A nanobody against a Verrucomicrobiota DUF4404 family protein

The target was a DUF4404 family protein from a Verrucomicrobiota bacterium, or possibly one domain of it. The site was a mostly helical surface, where hydrophobic side chains lay among polar and charged ones.

Target sequence: MRLSFIRELRQTMIQETIKQIESRIENSESLPPERRNELLGLLAKLQSETRELAKTHNDQAQSIVGFTQIATHEATRSQRDARLVKLASQGLRQSVEEFEASHPKLAQIVNTISTTLSNSGI

Starting nanobody, 117 residues: EVQLVESGGGLVQPGGSLRLSCAASGGTISNSLMGWFRQAPGKEREFVAAILVGNGNTAYADSVKGRFTISADNSKNTAYLQMNSLKPEDTAVYYCAKISKSGRYDWGQGTLVTVSS

Structure prediction before any mutation:
């Protein structure tokens, strides 16, 4: 199996996960329209930044997208637990800490997503 | 699908300690949200503790802070709940849960903890 084929499968997995997050946000009744649109814009930027990170740090890119999905699901669940939302959001922030110096745009996007999700439903 | 099996429950006197284990099979606990919940007789299931496996962040219910510690061991695919200074109010069936990246809860069958003199 060619390395380029394996890399393409990994990029597709990130893309599919982001599409699932976008669908969850689009269908959420608990999010005000302005928050929904803000999150969708941030997710488009996250997709671009995680594609670039995946070229050199694929496992970390997958983890960032995965924590984004967990945090999104906990924040948009009809019976939310604020403690679980906070924990998932903290995990998402921590997933980019090592990249704050080398990928500051990625870290900023993730931290903004995390803050927006923590404040959802208010 | 991950399967979760709790163990370590039993009868203990007030002030005693127990360590609960939650062994996972059919999937990994890595990079997942693991939690412990409990249900006392006649009460609703309540949150006890959670951990983000991999980065170690934790959360606790106020009623157990300082007494209970959640941890995870990726090499054994197992989460733990160390329960110290147990009180009669801690008597419950304790459930382990894994929250997947898709937001689905996978539950164990539970282990009974009885704190009584």
């Amino acid at each position: 199996m060619r390395l380029s084929f394996i890399r393409e499968l990994r990029q597709t997995m990130i893309q599919e996960t982001i599409k699932q997050i976008e669908s969850r946000i689009e269908n959420s009744e608990s999010l005000p329209p302005e928050r929904r649109n803000e999150l969708l814009g941030l997710l488009a930027k996250l997709q671009s930044e995680t594609r670039e990170l995946a070229k050199t740090h694929n496992d970390q890119a997958q983890s960032i997208v995965g924590f984004t999905q967990i945090a999104t699901h906990e924040a948009t669940r009809s019976q939310r637990d604020a403690r679980l939302v906070k924990l998932a959001s903290q995990g998402l922030r921590q997933s980019v800490e090592e990249f704050e110096a080398s990928h500051p745009k990625l870290a900023q996007i993730v931290n903004t997503i995390s803050t927006t999700l923590s404040n959802s439903g208010i | 699908e991950v399967q979760l099996v709790e163990s370590g429950g039993g009868l203990v006197q007030p002030g005693g300690s127990l360590r609960l284990s939650c062994a996972a099979s059919g999937g990994t606990i890595s990079n997942s949200l693991m939690g412990w919940f409990r249900q006392a007789p006649g009460k609703e299931r309540e949150f006890v503790a959670a951990i983000l496996v991999g980065n170690g962040n934790t959360a606790y219910a106020d009623s157990v802070k300082g007494r209970f510690t959640i941890s995870a061991d990726n090499s054994k695919n197992t989460a733990y709940l160390q329960m110290n200074s147990l009180k009669p109010e801690d008597t419950a069936v304790y459930y382990c849960a894994k929250i997947s990246k898709s937001g689905r809860y996978d539950w164990g069958q539970g282990t009974l903890v009885t704190v009584s003199s």

All structures and binding outcomes here came from computation, and none was measured. Numbering runs sequentially along each chain and follows no antibody scheme. Each step mutated the parent sequence, meaning the best nanobody up to that point.

In the starting model, the binder's Leu33 in CDR1 rested on target Leu87, and framework Phe47 on target Arg83. In CDR2, Leu52 lay against target Phe67, Leu87 and Gly91, while Asn57 hydrogen-bonded to target Gln94. CDR3 ran past target Gln69, His73 and Arg77.

Grafting asparagine 31 to glutamine and lysine 101 to alanine onto the starting nanobody improved its predicted grip. Asn31 had only brushed the target, whereas the longer Gln31 hydrogen-bonded to target Ser63 and lay against Phe67. Ala101 kept the lysine's contact with target Gln69 and added Ile70, which the binder's Leu33 now also reached. Both mutations were carried forward, though their contributions could not be separated.

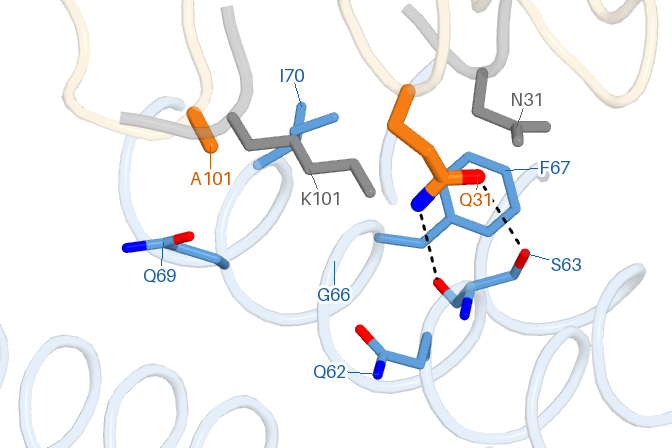
Asparagine 31 to glutamine and lysine 101 to alanine near target Ser63, Phe67, Gln69 and Ile70, with old side chains gray, new ones orange and target residues blue. Only one of the repeated predictions is pictured each time, with dashes for its possible hydrogen bonds; the text counts only contacts that most of the models share.

According to the prediction, isoleucine 99 to methionine and serine 102 to alanine, both in CDR3, made the binder far better at holding the target. Ile99 had made only glancing contacts, but Met99 settled against target Ile70, His73 and Glu74, plausibly because its long, unbranched chain reached further. Ala102 lost the serine's backbone hydrogen bond to target His73, Ala101 formed one instead, and Tyr105 gained a hydrogen bond to target Glu74. Although some packing on target Ser63, Leu87 and Gly91 was lost, this pair entered the parent sequence.

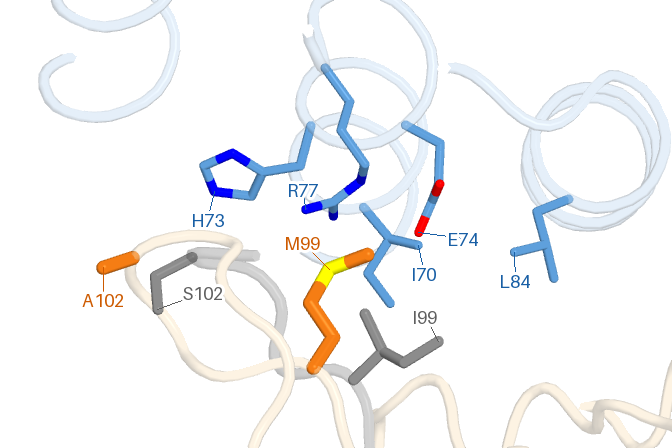
Isoleucine 99 to methionine and serine 102 to alanine near target Ile70, His73 and Glu74.

With arginine 104 to glutamine and tyrosine 105 to lysine in place, the modelled target was engaged far worse than by the parent sequence. Position 104 had little contact either way. Tyr105 had bonded to target Glu74 and leaned on Arg77, and Lys105 instead put a probably repulsive positive charge beside that arginine. The binder's Met99 also shifted from target Ile70 and His73 toward Leu84.

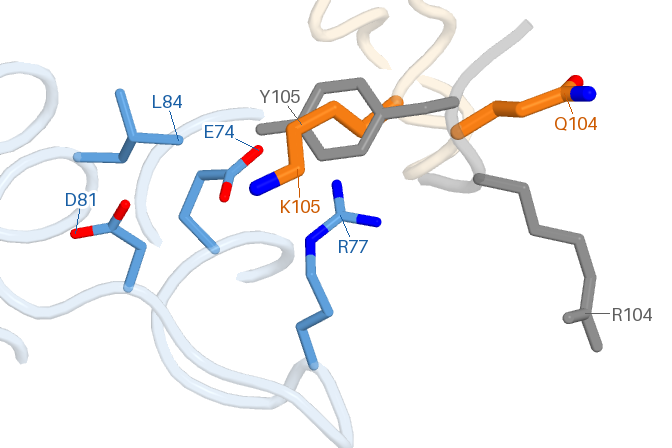
Arginine 104 to glutamine and tyrosine 105 to lysine near target Glu74 and Arg77.

Introducing asparagine 57 to tyrosine, alanine 102 to threonine and tyrosine 105 to arginine loosened the predicted grip. Tyr57 traded the hydrogen bond to target Gln94 for packing on Gln90, Gly91 and Gln94, and Thr102 remained peripheral. Arg105 formed a salt bridge with target Glu74 but also lay against Arg77, where like charges may have offset the benefit.

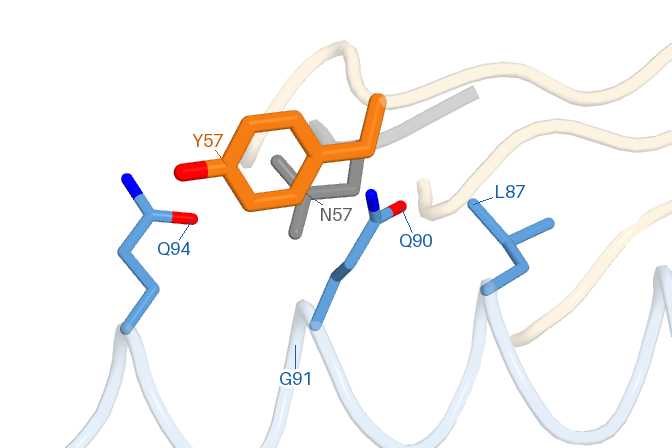
Asparagine 57 to tyrosine near target Gln90, Gly91 and Gln94.

By the prediction, leucine 52 to tyrosine, methionine 99 to glycine and glycine 103 to aspartate left the binder far worse at holding the target. The model could not place it reliably, so any explanation rested on the old contacts. Leu52 had covered target Phe67, Ile70 and Leu87, a hydrophobic patch that a larger, more polar tyrosine might fit poorly. Gly99 removed the methionine's packing, and Asp103 altered a residue whose backbone had bonded to target Arg77.

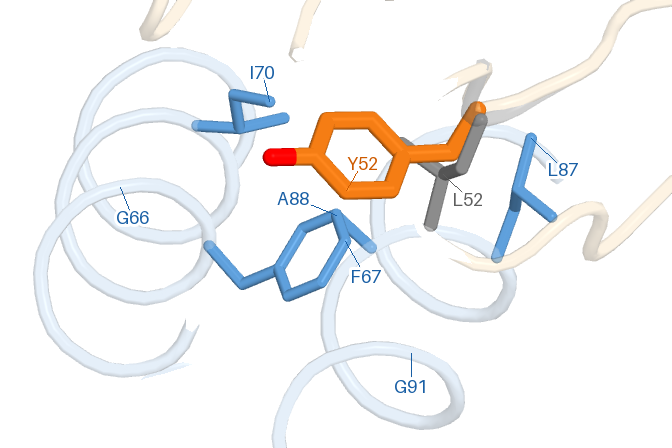
Leucine 52 to tyrosine, laid onto the parent's pose, near target Phe67, Ile70 and Leu87.

With leucine 33 to phenylalanine and leucine 52 to isoleucine, predicted engagement fell far below that of the parent sequence. No dependable binding arrangement emerged. Both leucines had touched target Ile70, and both replacements were still hydrophobic, which suggested that shape mattered here as well as greasiness.

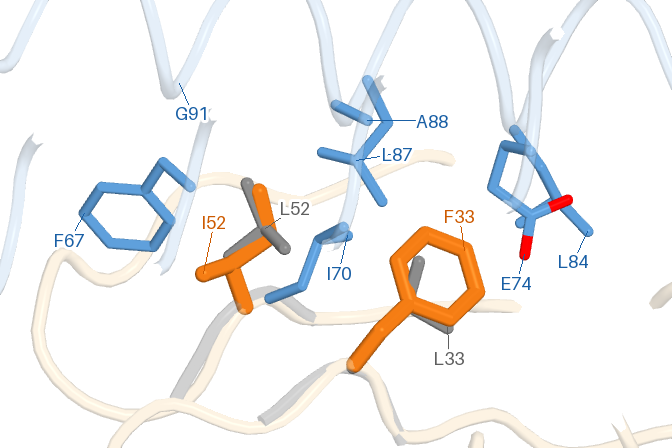
Leucine 33 to phenylalanine and leucine 52 to isoleucine, laid onto the parent's pose, near target Phe67, Ile70 and Leu87.

Grafting on asparagine 57 to glycine, methionine 99 to glycine and alanine 102 to serine greatly loosened the modelled grip. Gly57 lost the hydrogen bond to target Gln94, although the binder's Asn55 supplied another, and Ser102 touched as lightly as the alanine had. Gly99 left target Ile70, His73 and Glu74 without the methionine's cover, probably the largest cost.

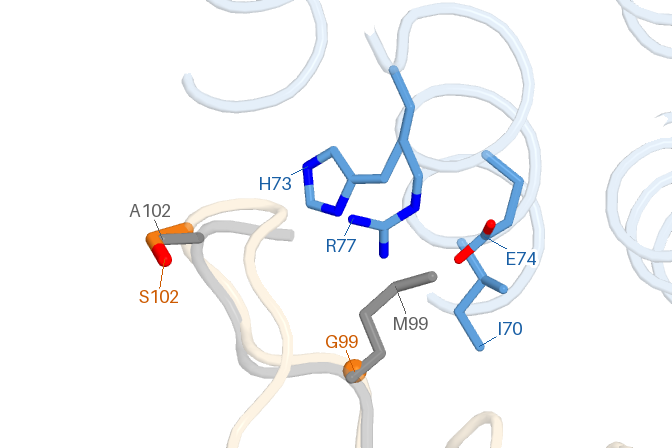
Methionine 99 to glycine and alanine 102 to serine near target Ile70, His73 and Glu74.

According to the prediction, alanine 50 to phenylalanine and leucine 52 to alanine made the binder hold the target far less well. Its position became uncertain. Ala50 had just grazed target Leu84 and Leu87, so a ring there may have been crowded, while Ala52 was probably too short to cover the leucine's patch.

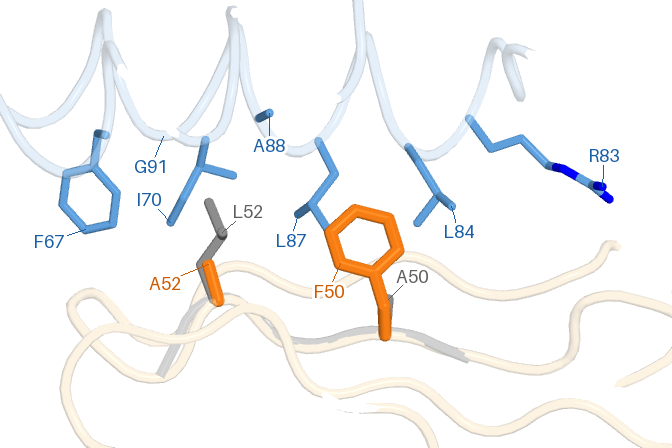
Alanine 50 to phenylalanine and leucine 52 to alanine, laid onto the parent's pose, near target Phe67, Leu84 and Leu87.

With alanine 102 to glutamate and tyrosine 105 to aspartate in place, computed engagement was far poorer. Glu102 found no lasting partner. Asp105 formed a salt bridge with target Arg77 but lost the tyrosine's bond to Glu74, while the binder's Met99 left target Ile70 and His73, and Gln31 lost its bond to target Ser63. One favorable charge pair apparently could not repay those losses.

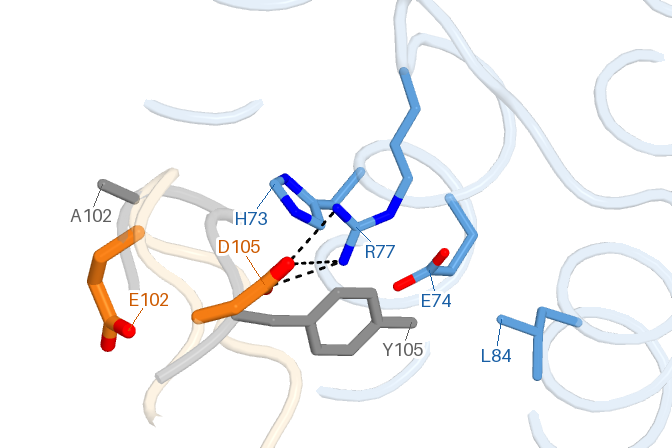
Alanine 102 to glutamate and tyrosine 105 to aspartate near target His73, Glu74 and Arg77.

Adding leucine 33 to aspartate and alanine 59 to threonine sharply weakened the predicted grip, and no credible complex was modelled. Leu33 had rested on target Ile70 and Glu74, so aspartate would have brought a negative charge to a hydrophobic residue and a like charge. Thr59 added bulk where alanine had already met target Leu87.

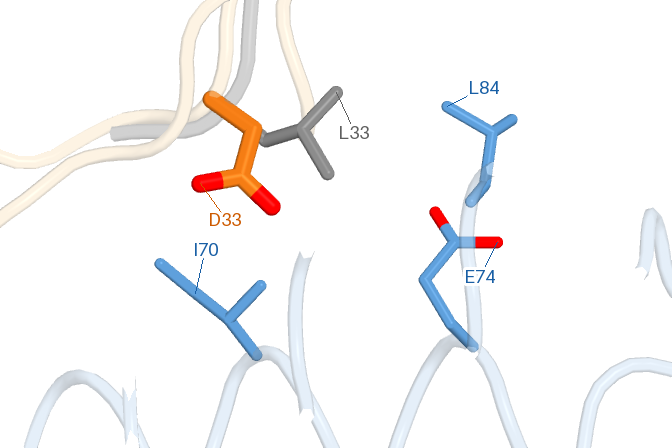
Leucine 33 to aspartate, laid onto the parent's pose, near target Ile70, Glu74 and Leu84.

In the prediction, leucine 52 to methionine and glycine 103 to leucine made the binder far worse at holding the target. It had no trustworthy placement. Methionine may have fitted target Phe67, Ile70 and Leu87 less snugly, or a side chain at 103 may have disturbed the backbone bond to target Arg77.

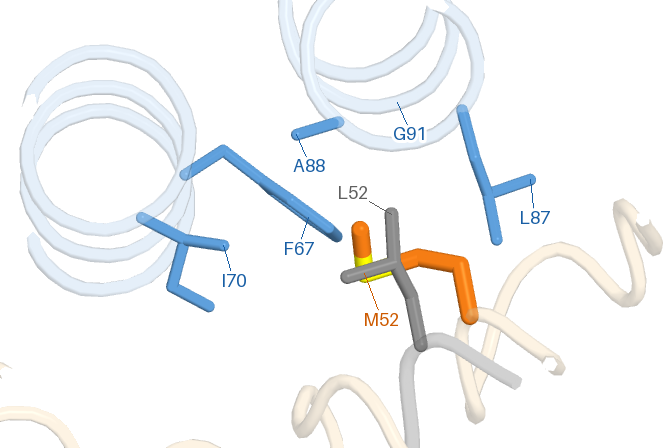
Leucine 52 to methionine near target Phe67, Ile70 and Leu87.

With glutamine 31 to asparagine, serine 32 to glutamine and alanine 102 to glycine, the target was predicted to be engaged far worse. The shorter Asn31 lost the hydrogen bond to target Ser63, Gln32 lost the serine's faint contact with target Ile70, and Gly102 stayed marginal. The binder's Ala59 also left target Leu87 and Ala101 lost its bond to target His73, suggesting a wider shift.

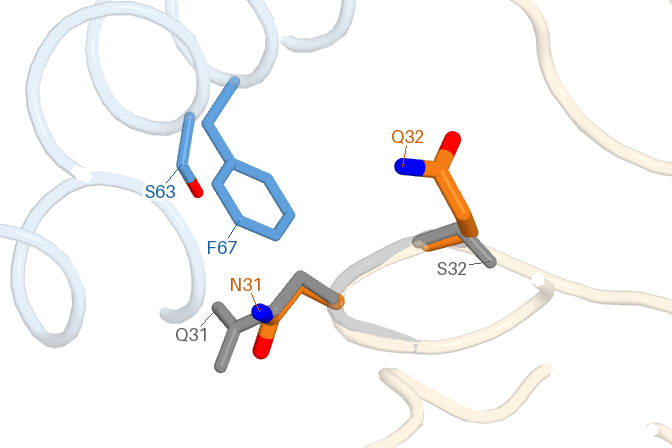
Glutamine 31 to asparagine and serine 32 to glutamine near target Ser63 and Phe67, with the old binder laid onto the new pose.

Grafting alanine 102 to glycine and tyrosine 105 to tryptophan onto the parent sequence greatly loosened its computed grip. Gly102 only skimmed target His73. Trp105, lacking the tyrosine's hydroxyl, made no bond to target Glu74 and merely brushed Arg77 and Leu84. The binder also lost Met99's contact with target His73 and Gln31's bond to target Ser63.

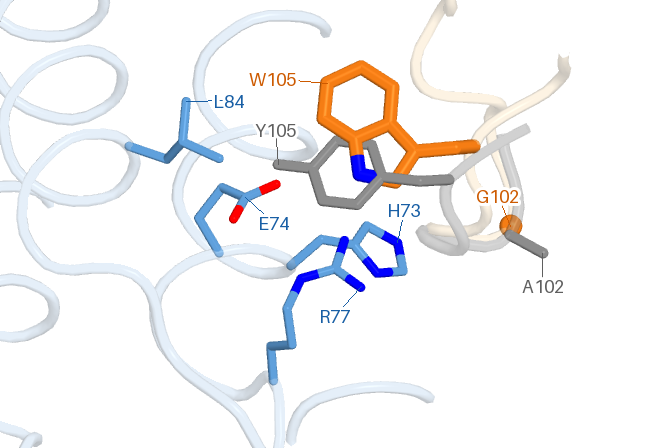
Alanine 102 to glycine and tyrosine 105 to tryptophan near target His73, Glu74 and Arg77.

According to the prediction, alanine 50 to serine and threonine 58 to glutamate left the binder far worse at holding the target, with no reliable placement. Both original residues had touched target Leu87 only lightly. Added polarity beside that leucine may have been unwelcome, but such slight contacts did not explain so large a loss.

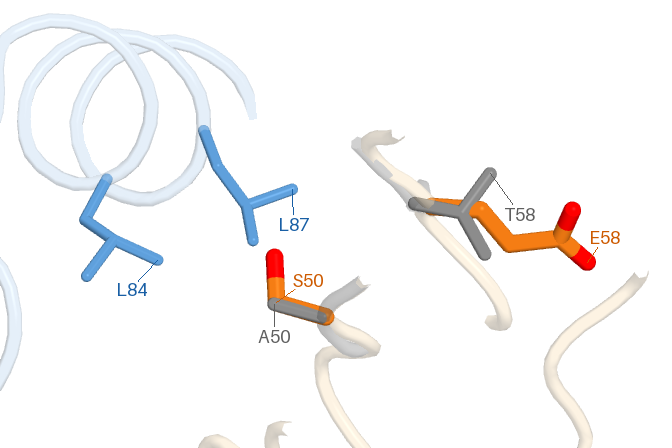
Alanine 50 to serine and threonine 58 to glutamate, laid onto the parent's pose, near target Leu84 and Leu87.

With asparagine 57 to glutamate, threonine 58 to histidine and tyrosine 105 to leucine in place, modelled engagement was far worse, and the arrangement was unresolved. Thr58 had been peripheral, but the other two mutations replaced the hydrogen-bond partners of target Gln94 and Glu74, perhaps loosening both ends of the interface.

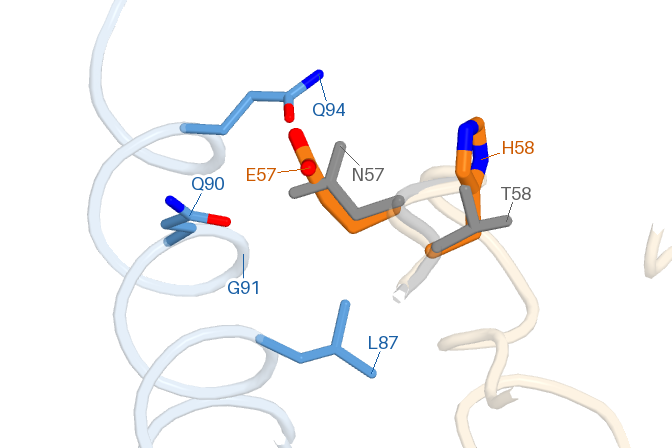
Asparagine 57 to glutamate and threonine 58 to histidine, laid onto the parent's pose, near target Leu87 and Gln94.

Introducing alanine 50 to threonine and tyrosine 105 to leucine greatly weakened the predicted grip. The model found no convincing fit. Thr50 added a polar branch near target Leu84 and Leu87, while the Leu105 side chain could not hydrogen-bond to target Glu74 and offered no ring to Arg77.

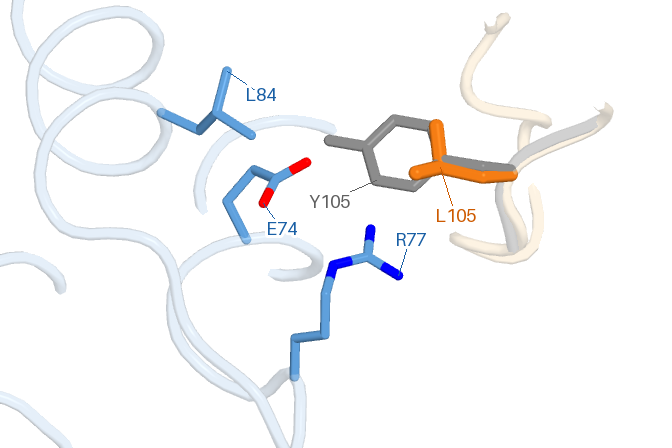
Tyrosine 105 to leucine, laid onto the parent's pose, near target Glu74, Arg77 and Leu84.

By the prediction, asparagine 57 to phenylalanine, alanine 59 to glycine and tyrosine 105 to phenylalanine made the binder far poorer at holding the target. Its placement was again doubtful. Together they removed the amide that had bonded to target Gln94, the methyl on target Leu87 and the hydroxyl that had bonded to target Glu74, so none could be blamed alone.

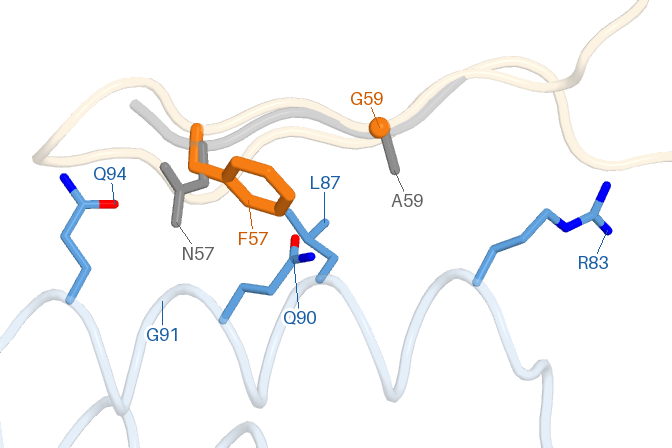
Asparagine 57 to phenylalanine and alanine 59 to glycine, laid onto the parent's pose, near target Leu87 and Gln94.

With serine 30 to arginine, glycine 54 to proline and alanine 101 to lysine in place, predicted engagement was better than with the parent sequence. Position 30 had no steady contact before or after. Pro54 packed on target Phe67, where glycine had made no lasting contact, and may also have stiffened CDR2. The restored Lys101 kept the backbone bond to target His73 and added one to Gln69, although Gln31 lost its bond to target Ser63. All three mutations were carried forward.

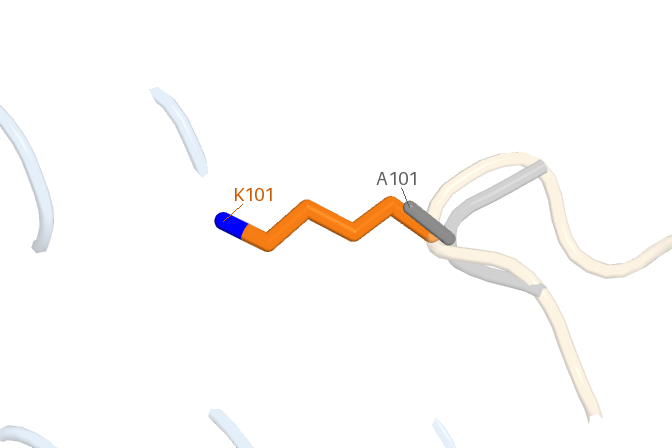
Alanine 101 to lysine, with no target residue close enough to be drawn.

Grafting alanine 50 to phenylalanine and glycine 103 to glutamate onto this new parent sequence greatly loosened its predicted grip, leaving no dependable model of the complex. The ring may have crowded target Leu84 and Leu87, or glutamate may have disrupted the backbone geometry that let Gly103 bond to target Arg77.

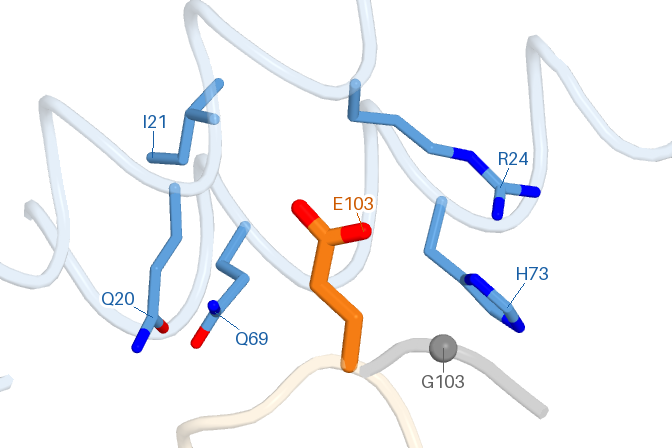
Glycine 103 to glutamate near target Gln20, Arg24, Gln69 and His73.

The best design overall carried Arg30, Gln31, Pro54, Met99 and Ala102, with position 101 back at lysine. It was predicted to bind far better than the starting nanobody, and its interface was modelled with confidence.

Final nanobody: EVQLVESGGGLVQPGGSLRLSCAASGGTIRQSLMGWFRQAPGKEREFVAAILVPNGNTAYADSVKGRFTISADNSKNTAYLQMNSLKPEDTAVYYCAKMSKAGRYDWGQGTLVTVSS

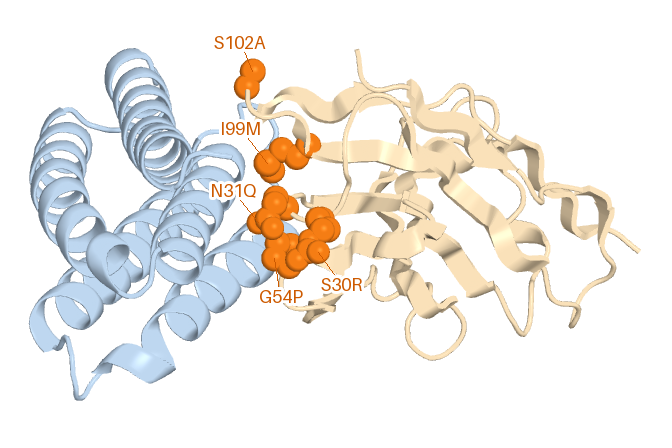
The whole final complex, with the target pale blue, the binder pale orange and side chains that differ from the start as orange spheres.

The predictions favored close hydrophobic cover of target Phe67, Ile70, Leu84 and Leu87, supplied by the binder's Leu33, Phe47, Leu52, Pro54 and Ala59, with a long, flexible Met99 across target Ile70, His73 and Glu74. Around that core they favored neutral hydrogen-bonding groups: Asn55 and Asn57 for target Gln94, and Tyr105, which both bonded to target Glu74 and packed on Arg77. The backbone at binder positions 101 and 103 held target Gln69, His73 and Arg77, and small residues were preferred at 50, 102 and 103.

Because mutations always came in groups, these preferences remained inferences. The predictions argued against reshaping the binder's Leu33 or Leu52, shortening Met99, adding bulk or polarity at 50, or giving Gly103 a side chain. They also disfavored every variant that replaced Tyr105, including those that gained a salt bridge from either charge.